# Substitutions in a minibinder against tick phosphomevalonate kinase

The starting design is a helical minibinder of 93 residues that rests three of its helices against phosphomevalonate kinase from Ixodidae, the hard ticks. Every structure here is a computed model of the two proteins together, and every outcome is a prediction rather than a measurement.

Target sequence: MAQNPKVILVFSGKRKSGKDYITETLRKRIGDDKCTILRLSEPIKEAYAKEHNLDYKRLLDSSDYKELYRAKMVAWGEERRNEDLSFFCRLAVRKSGRPEFPVWMVSDARRESDVEYFRETFACPTLTVRVRARQGTRRDRGWVHTPGIDDATTECGLDHMDNWDFVINNDDDDNLESQVEPILRAVHEHCS

Starting design: MSDDLIDNNMFAPMEYARDLAGDDDEFDDAYDRFRRNLEAADDLADKVKALLDALNSMIDAAERRLERSGSEEDREILRRVRETKADWLEAYL

Here is the predicted structure of the unmutated complex.
Amino acid sequence: MAQNPKVILVFSGKRKSGKDYITETLRKRIGDDKCTILRLSEPIKEAYAKEHNLDYKRLLDSSDYKELYRAKMVAWGEERRNEDLSFFCRLAVRKSGRPEFPVWMVSDARRESDVEYFRETFACPTLTVRVRARQGTRRDRGWVHTPGIDDATTECGLDHMDNWDFVINNDDDDNLESQVEPILRAVHEHCS
Amino acid sequence: MSDDLIDNNMFAPMEYARDLAGDDDEFDDAYDRFRRNLEAADDLADKVKALLDALNSMIDAAERRLERSGSEEDREILRRVRETKADWLEAYL
């Protein structure tokens, strides 16, 4: 019985691809009053704090307090995901999925199950956006390939997906306006 | 207890971090403690704590190296071990 938005955009991209810049660019062009952002990673700290009667503000602001709970939060989040692949998607919807926003933007999908949750749960179209940048560009932005991190499922879990609705190449010399325009048209068509 | 991808995602970054300083007793000691604590861990939280404690020990060792040497090489070692910890955490938080 959840209210459906008119369209859901699901974003994916590797470290230093500029995914957050693209998401923000689209939000500004669509309108702040029409978009809400769902971050799949954000609910972990809030949900953990609520379940364990912790000070959520201190988890965000205090490095010493954060350090005490980092290992426990990682483990708790992984245990929840192992039990239910959709757990954090559902939390993100509960936190930020507001019926007054016709456009929902999922900023940090990492797994096929993340994409599939939105496609299967909501009646509206789910449109997928892959943000890419060449390795050289990512290195110029400070990316260093780190064994065990860059080949982890959290970074490679969508590498085999080849049916993206949109692909944005976000190298420094790319024309982003021409690449975001088709996305904007699709959003406007579904919101009309 | 998760024995799947998160366990596999610990050894490669820890070996990378251990080797940043070449032959360094403090880095080797931190890695050995990681392995012992990982093997003794009862749950995933203890495993992650073992990883973070070892990375923090390596950061502390890299800071001491840099303080003694002032070298760009040791500054880069410190930067990379800090980055390894931050990037690992970002993958899960």

Binder helix 3 lays L44, V48 and L52 along the target helix that runs through E67 to N82. Binder helix 1 sets A12, P13 and Y16 against the target loop from T146 to I149. Helix 4 spans the two regions: its W88 touches target V74 and I149, its D87 and K85 form salt bridges with target R15 and E67 respectively, and its backbone hydrogen-bonds to target R110.

Each variant is compared with the reference, the best design so far, which at first is the starting design.

## L44D and L93K

This variant ranks far lower. In the reference, binder L44 rests on target A75 and E78, and binder L93 on target M73 and V74. With both replaced, the model finds no reliable placement for the binder. Putting charges into nonpolar contacts is a likely cause, and D44 may also repel target E78, but the two effects cannot be separated.

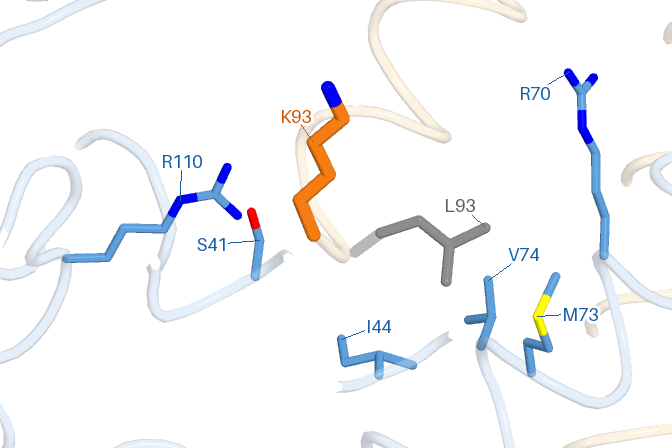
L93K laid onto the reference pose near target M73 and V74, with the old side chain gray, the new one orange and target residues blue. Throughout, dashed lines are the polar contacts of just the one model drawn; a bond that most other predictions lack is treated as absent in the text.

## A12V

A12V comes out behind in the prediction. Binder A12 touches target P147, and valine keeps that contact while adding G148. However, binder N9 loses target A152 and binder P13 loses G148, suggesting that the branched side chain nudges helix 1 out of its fit with the loop.

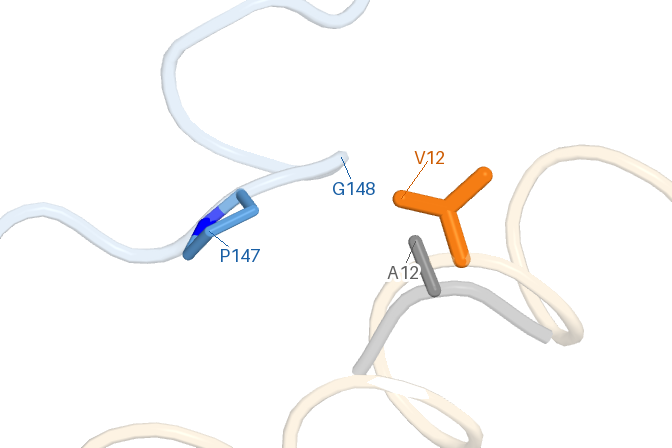
A12V beside target P147 and G148.

## K49Q

The variant falls far behind. Binder K49 only grazes target A71, yet with glutamine the complex is no longer modelled with confidence. So slight a contact does not explain the loss.

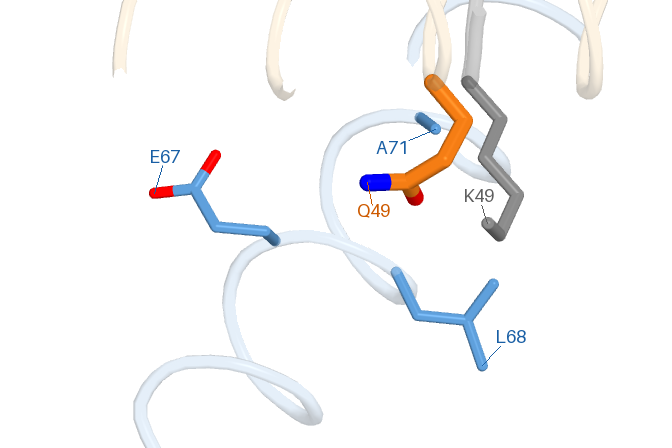
K49Q with target E67, L68 and A71.

## E90G

E90G ranks far below the reference. Binder E90 hydrogen-bonds to target R110 through its backbone, and the glycine variant has no dependable binding position. Glycine retains the same backbone groups, so its flexibility may be loosening the end of helix 4 that presents them.

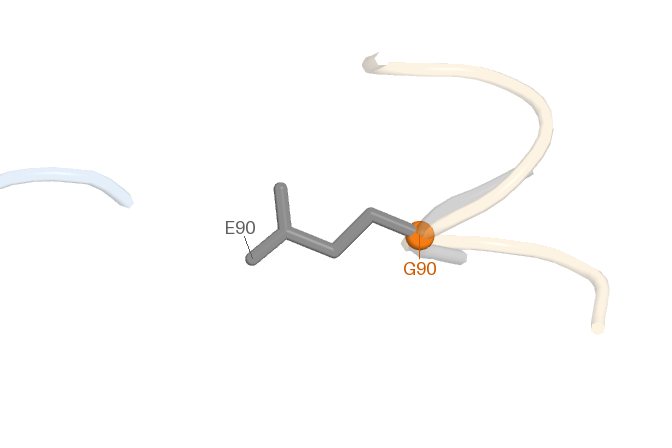
E90G laid onto the reference pose, with no target residue near enough to draw.

## N56H and R80F

Together these substitutions rank far lower. Binder N56 hydrogen-bonds to target E67, while binder R80 just brushes target V144. The variant's placement is uncertain, so its contacts cannot be read. Disturbing the hydrogen bond or replacing a flexible charge with an aromatic ring could each contribute.

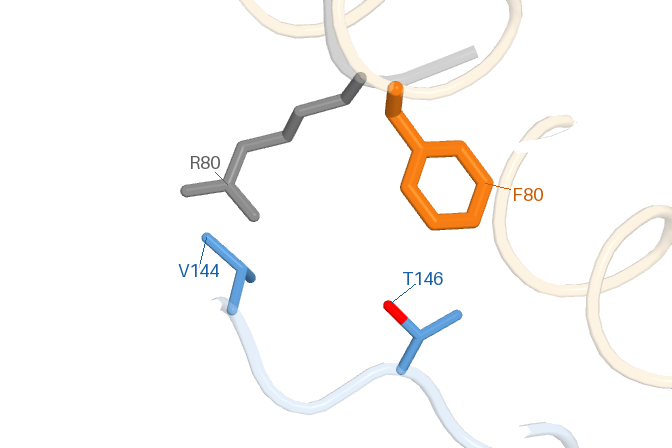
R80F laid onto the reference pose beside target V144 and T146.

## V48M

The prediction puts V48M far behind. Binder V48 fits against target A71 and V74, whereas methionine leaves the binder without a convincing placement. The helices probably approach too closely here for a longer side chain, even a hydrophobic one.

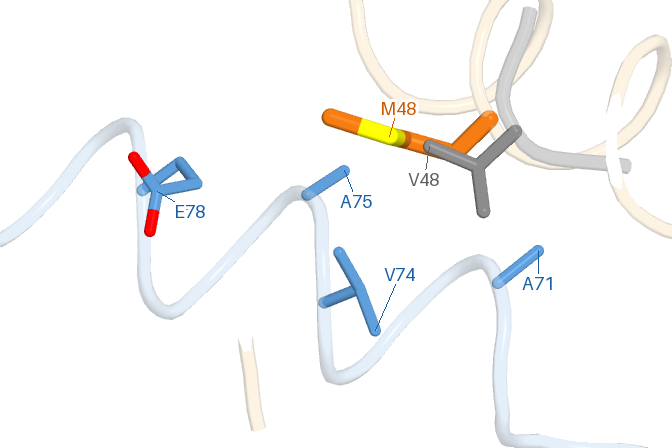
V48M facing target A71, V74, A75 and E78.

## A91Q

This variant ranks higher and becomes the reference. Binder A91 offers only a backbone hydrogen bond to target R110. Glutamine keeps it, reaches target I149 and T154, and hydrogen-bonds to T154. Its length and polar tip appear to suit this partly polar site, outweighing the lost contact between binder L44 and target E78.

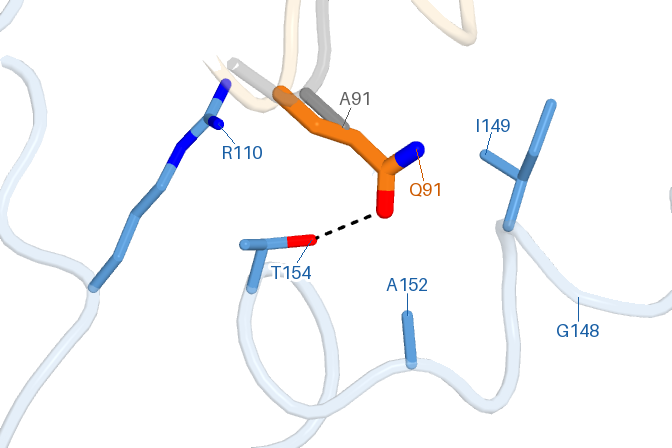
A91Q among target R110, I149 and T154.

## D87E

D87E ranks lower. Both acids at binder position 87 lie against target R15 and I149 and form a salt bridge with R15. The contacts do not account for the difference, though the longer glutamate may be more costly to hold in place.

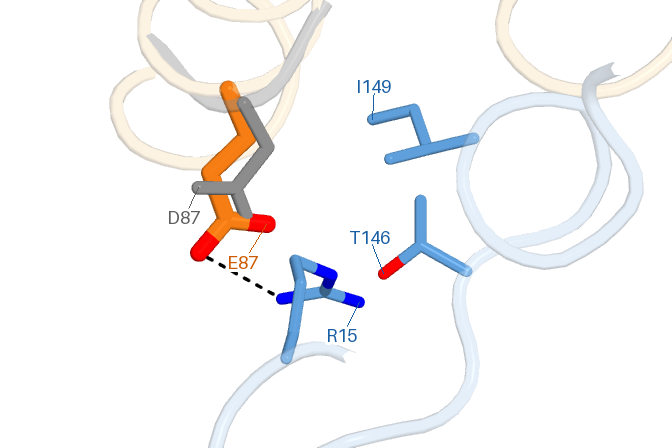
D87E with target R15, T146 and I149.

## P13I

P13I comes out ahead and joins A91Q in the reference. Binder P13 touches target G148 and I149, while isoleucine touches only I149. Elsewhere, binder L44 regains target E78 and binder Y92 gains target T154, although binder D87 loses I149. Removing proline may let helix 1 form more regularly while giving I149 a good hydrophobic partner.

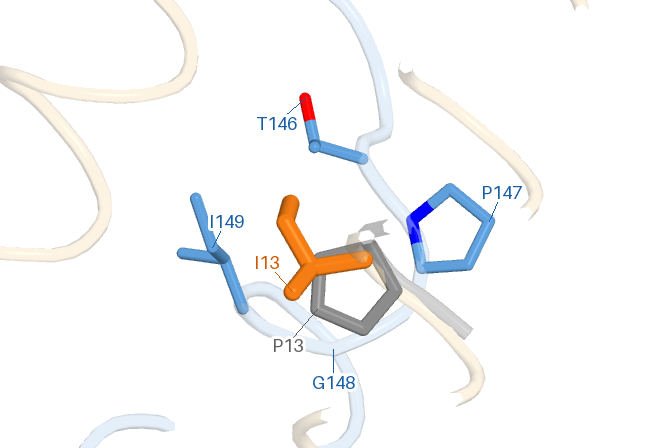
P13I against the target loop from T146 to I149.

## L44I and I77V

The pair comes out behind. Binder L44 covers target A75 and E78, but isoleucine reaches only A75. Binder position 77 has no lasting target contact with either residue, and binder Q91 gains target E155. The lost reach at position 44 is a plausible cause, though I77V could matter through the binder's own fold.

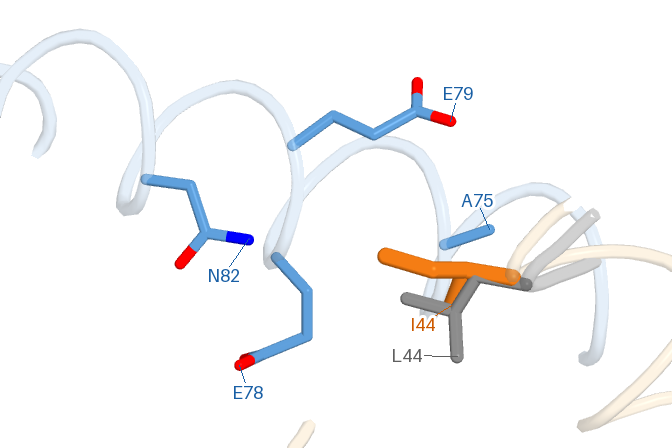
L44I beside target A75, E78, E79 and N82.

## E90F

With E90F the design ranks far lower. The backbone hydrogen bond to target R110 survives, and binder Q91 even adds one to the backbone of target I149. These contacts leave the drop unexplained; a large hydrophobic ring with no target surface to cover may be unfavorable.

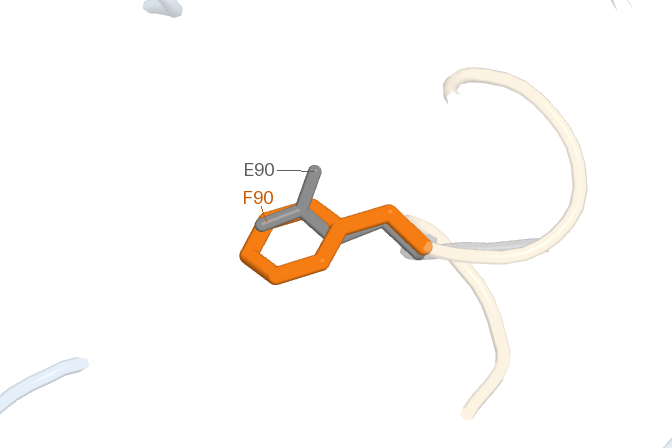
E90F, with no target residue within drawing range.

## L5I and A86E

This variant ranks about level with the reference and is not kept. Neither original binder residue contacts the target steadily. I5 now skims target T153, and E86 forms a salt bridge with target R70. Binder I13 and Q91 also gain target G148 and E155 respectively, so added contacts need not improve the prediction.

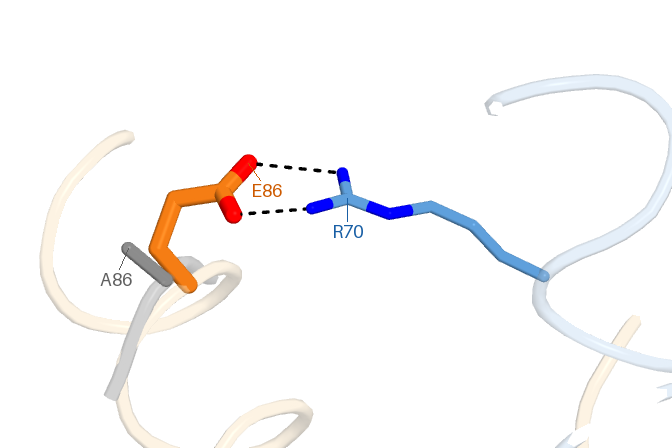
A86E with target R70.

## E90R

E90R leaves the ranking essentially unchanged, and the reference stands. Arginine preserves the backbone hydrogen bond to target R110, while binder I13 and Q91 again pick up target G148 and E155. Since either charge is tolerated but glycine and phenylalanine are not, position 90 seems to need a polar, helix-friendly residue.

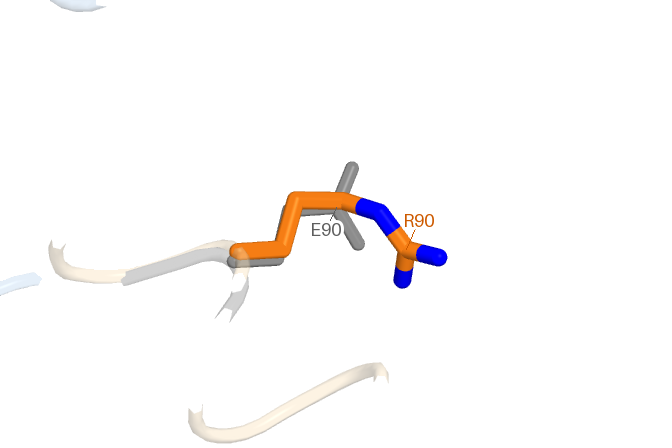
E90R, with no target residue close enough to show.

## Y16F

The prediction is roughly a tie, so Y16 stays. Both binder rings lie on target T146 and P147, although binder R80 loses its contact with target V144. The tyrosine hydroxyl appears to contribute little.

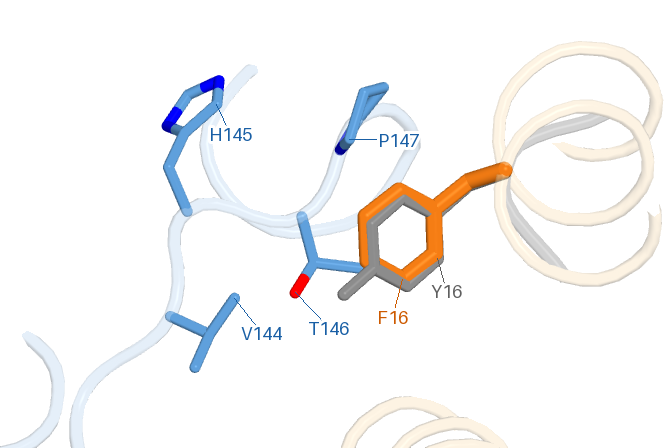
Y16F along target V144, H145, T146 and P147.

## I6M and A86E

This pair ranks higher, and both substitutions are carried forward. Neither binder I6 nor A86 has a steady target contact; M6 lightly meets target E78, and E86 again forms a salt bridge with target R70. Binder L93 also gains R70, and binder I13 gains target G148. The charge pairing looks favorable, but it brought no net gain alongside L5I, and neither substitution is tested alone, so the credit belongs to the pair.

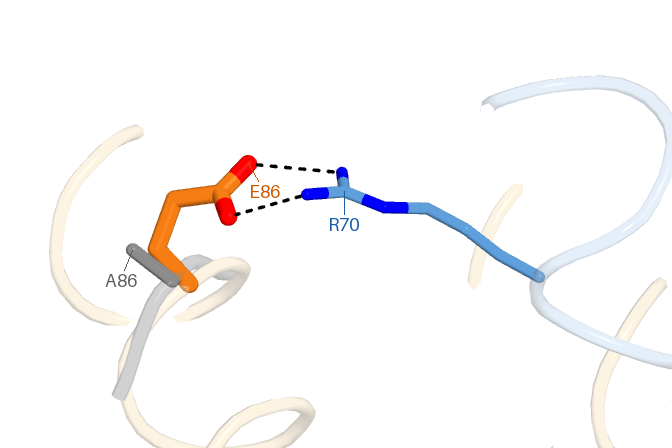
A86E beside target R70, in the variant that also carries I6M.

## Y16H

Y16H comes out about even and is not adopted. Histidine retains tyrosine's contacts with target T146 and P147, while binder R80 loses its contact with target V144 and its hydrogen bond to T146. A flat ring of either size seems sufficient here.

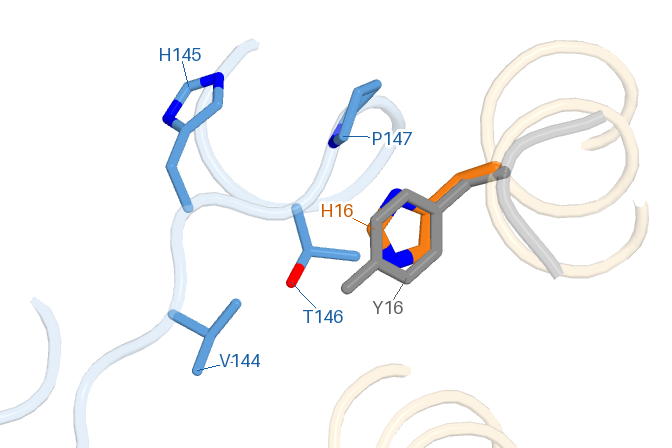
Y16H against the target loop from V144 to P147.

## Y16H and K49A

The combination ranks about the same as the reference, which is retained. H16 again covers target T146 and P147, and binder R80 loses its hydrogen bond to T146. Alanine at binder position 49 grazes target A71 just as lysine does. The positive charge therefore seems dispensable, at least alongside H16, and the K49Q result remains unexplained.

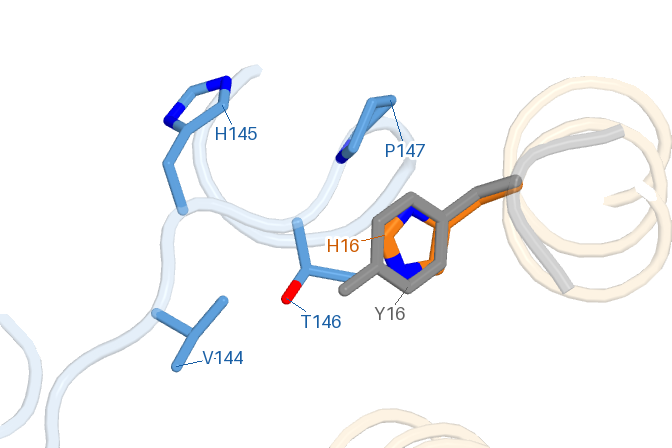
Y16H near target V144 to P147, in the variant that also carries K49A.

## E67R

Replacing the binder's own E67 makes no clear difference to the ranking, and the substitution is not kept. Neither glutamate nor arginine at this helix 3 position holds a contact with the target, which probably explains why reversing the charge is tolerated.

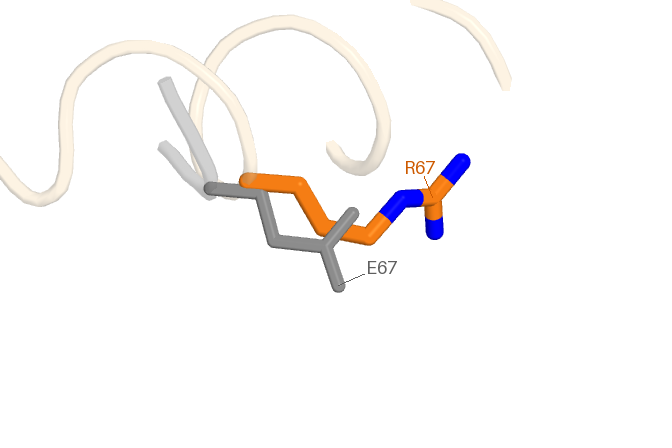
Binder E67R, with no target residue nearby to draw.

## The final design and what the target favors

The best design carries I6M, P13I, A86E and A91Q. It ranks far higher than the starting design, and its interface is predicted with confidence.

Final design: MSDDLMDNNMFAIMEYARDLAGDDDEFDDAYDRFRRNLEAADDLADKVKALLDALNSMIDAAERRLERSGSEEDREILRRVRETKEDWLEQYL

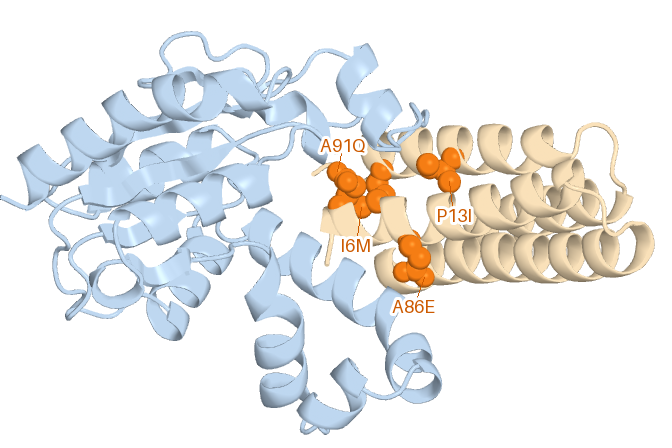
The whole final complex, with the target pale blue, the binder pale orange and the side chains that differ from the start as orange spheres.

The predictions favor a closely fitted hydrophobic face against the target helix from R70 to E78, supplied by binder L44, V48, L52, W88, L89, Y92 and L93. Against the target loop from T146 to I149, they favor a small residue at binder position 12, isoleucine over proline at 13, and a ring at 16, where tyrosine, phenylalanine and histidine fare alike.

Polar partners surround this core in the model. Binder N56 and K85 meet target E67, binder E86 pairs with target R70, and binder D87 pairs with target R15, where aspartate is preferred to glutamate. Binder R80 hydrogen-bonds to target T146. The backbone at binder positions 90 and 91 holds target R110, and glutamine at 91 adds hydrogen bonds to target T154 and E155.

The predictions disfavor extra bulk at binder positions 12 and 48, glycine or phenylalanine at 90, and glutamine at 49. Paired substitutions also caution against charges at 44 and 93, isoleucine at 44 with valine at 77, and replacing N56 and R80 together. Overall, they favor preserving the snug nonpolar core and the end of helix 4 while reaching polar target groups at the rim.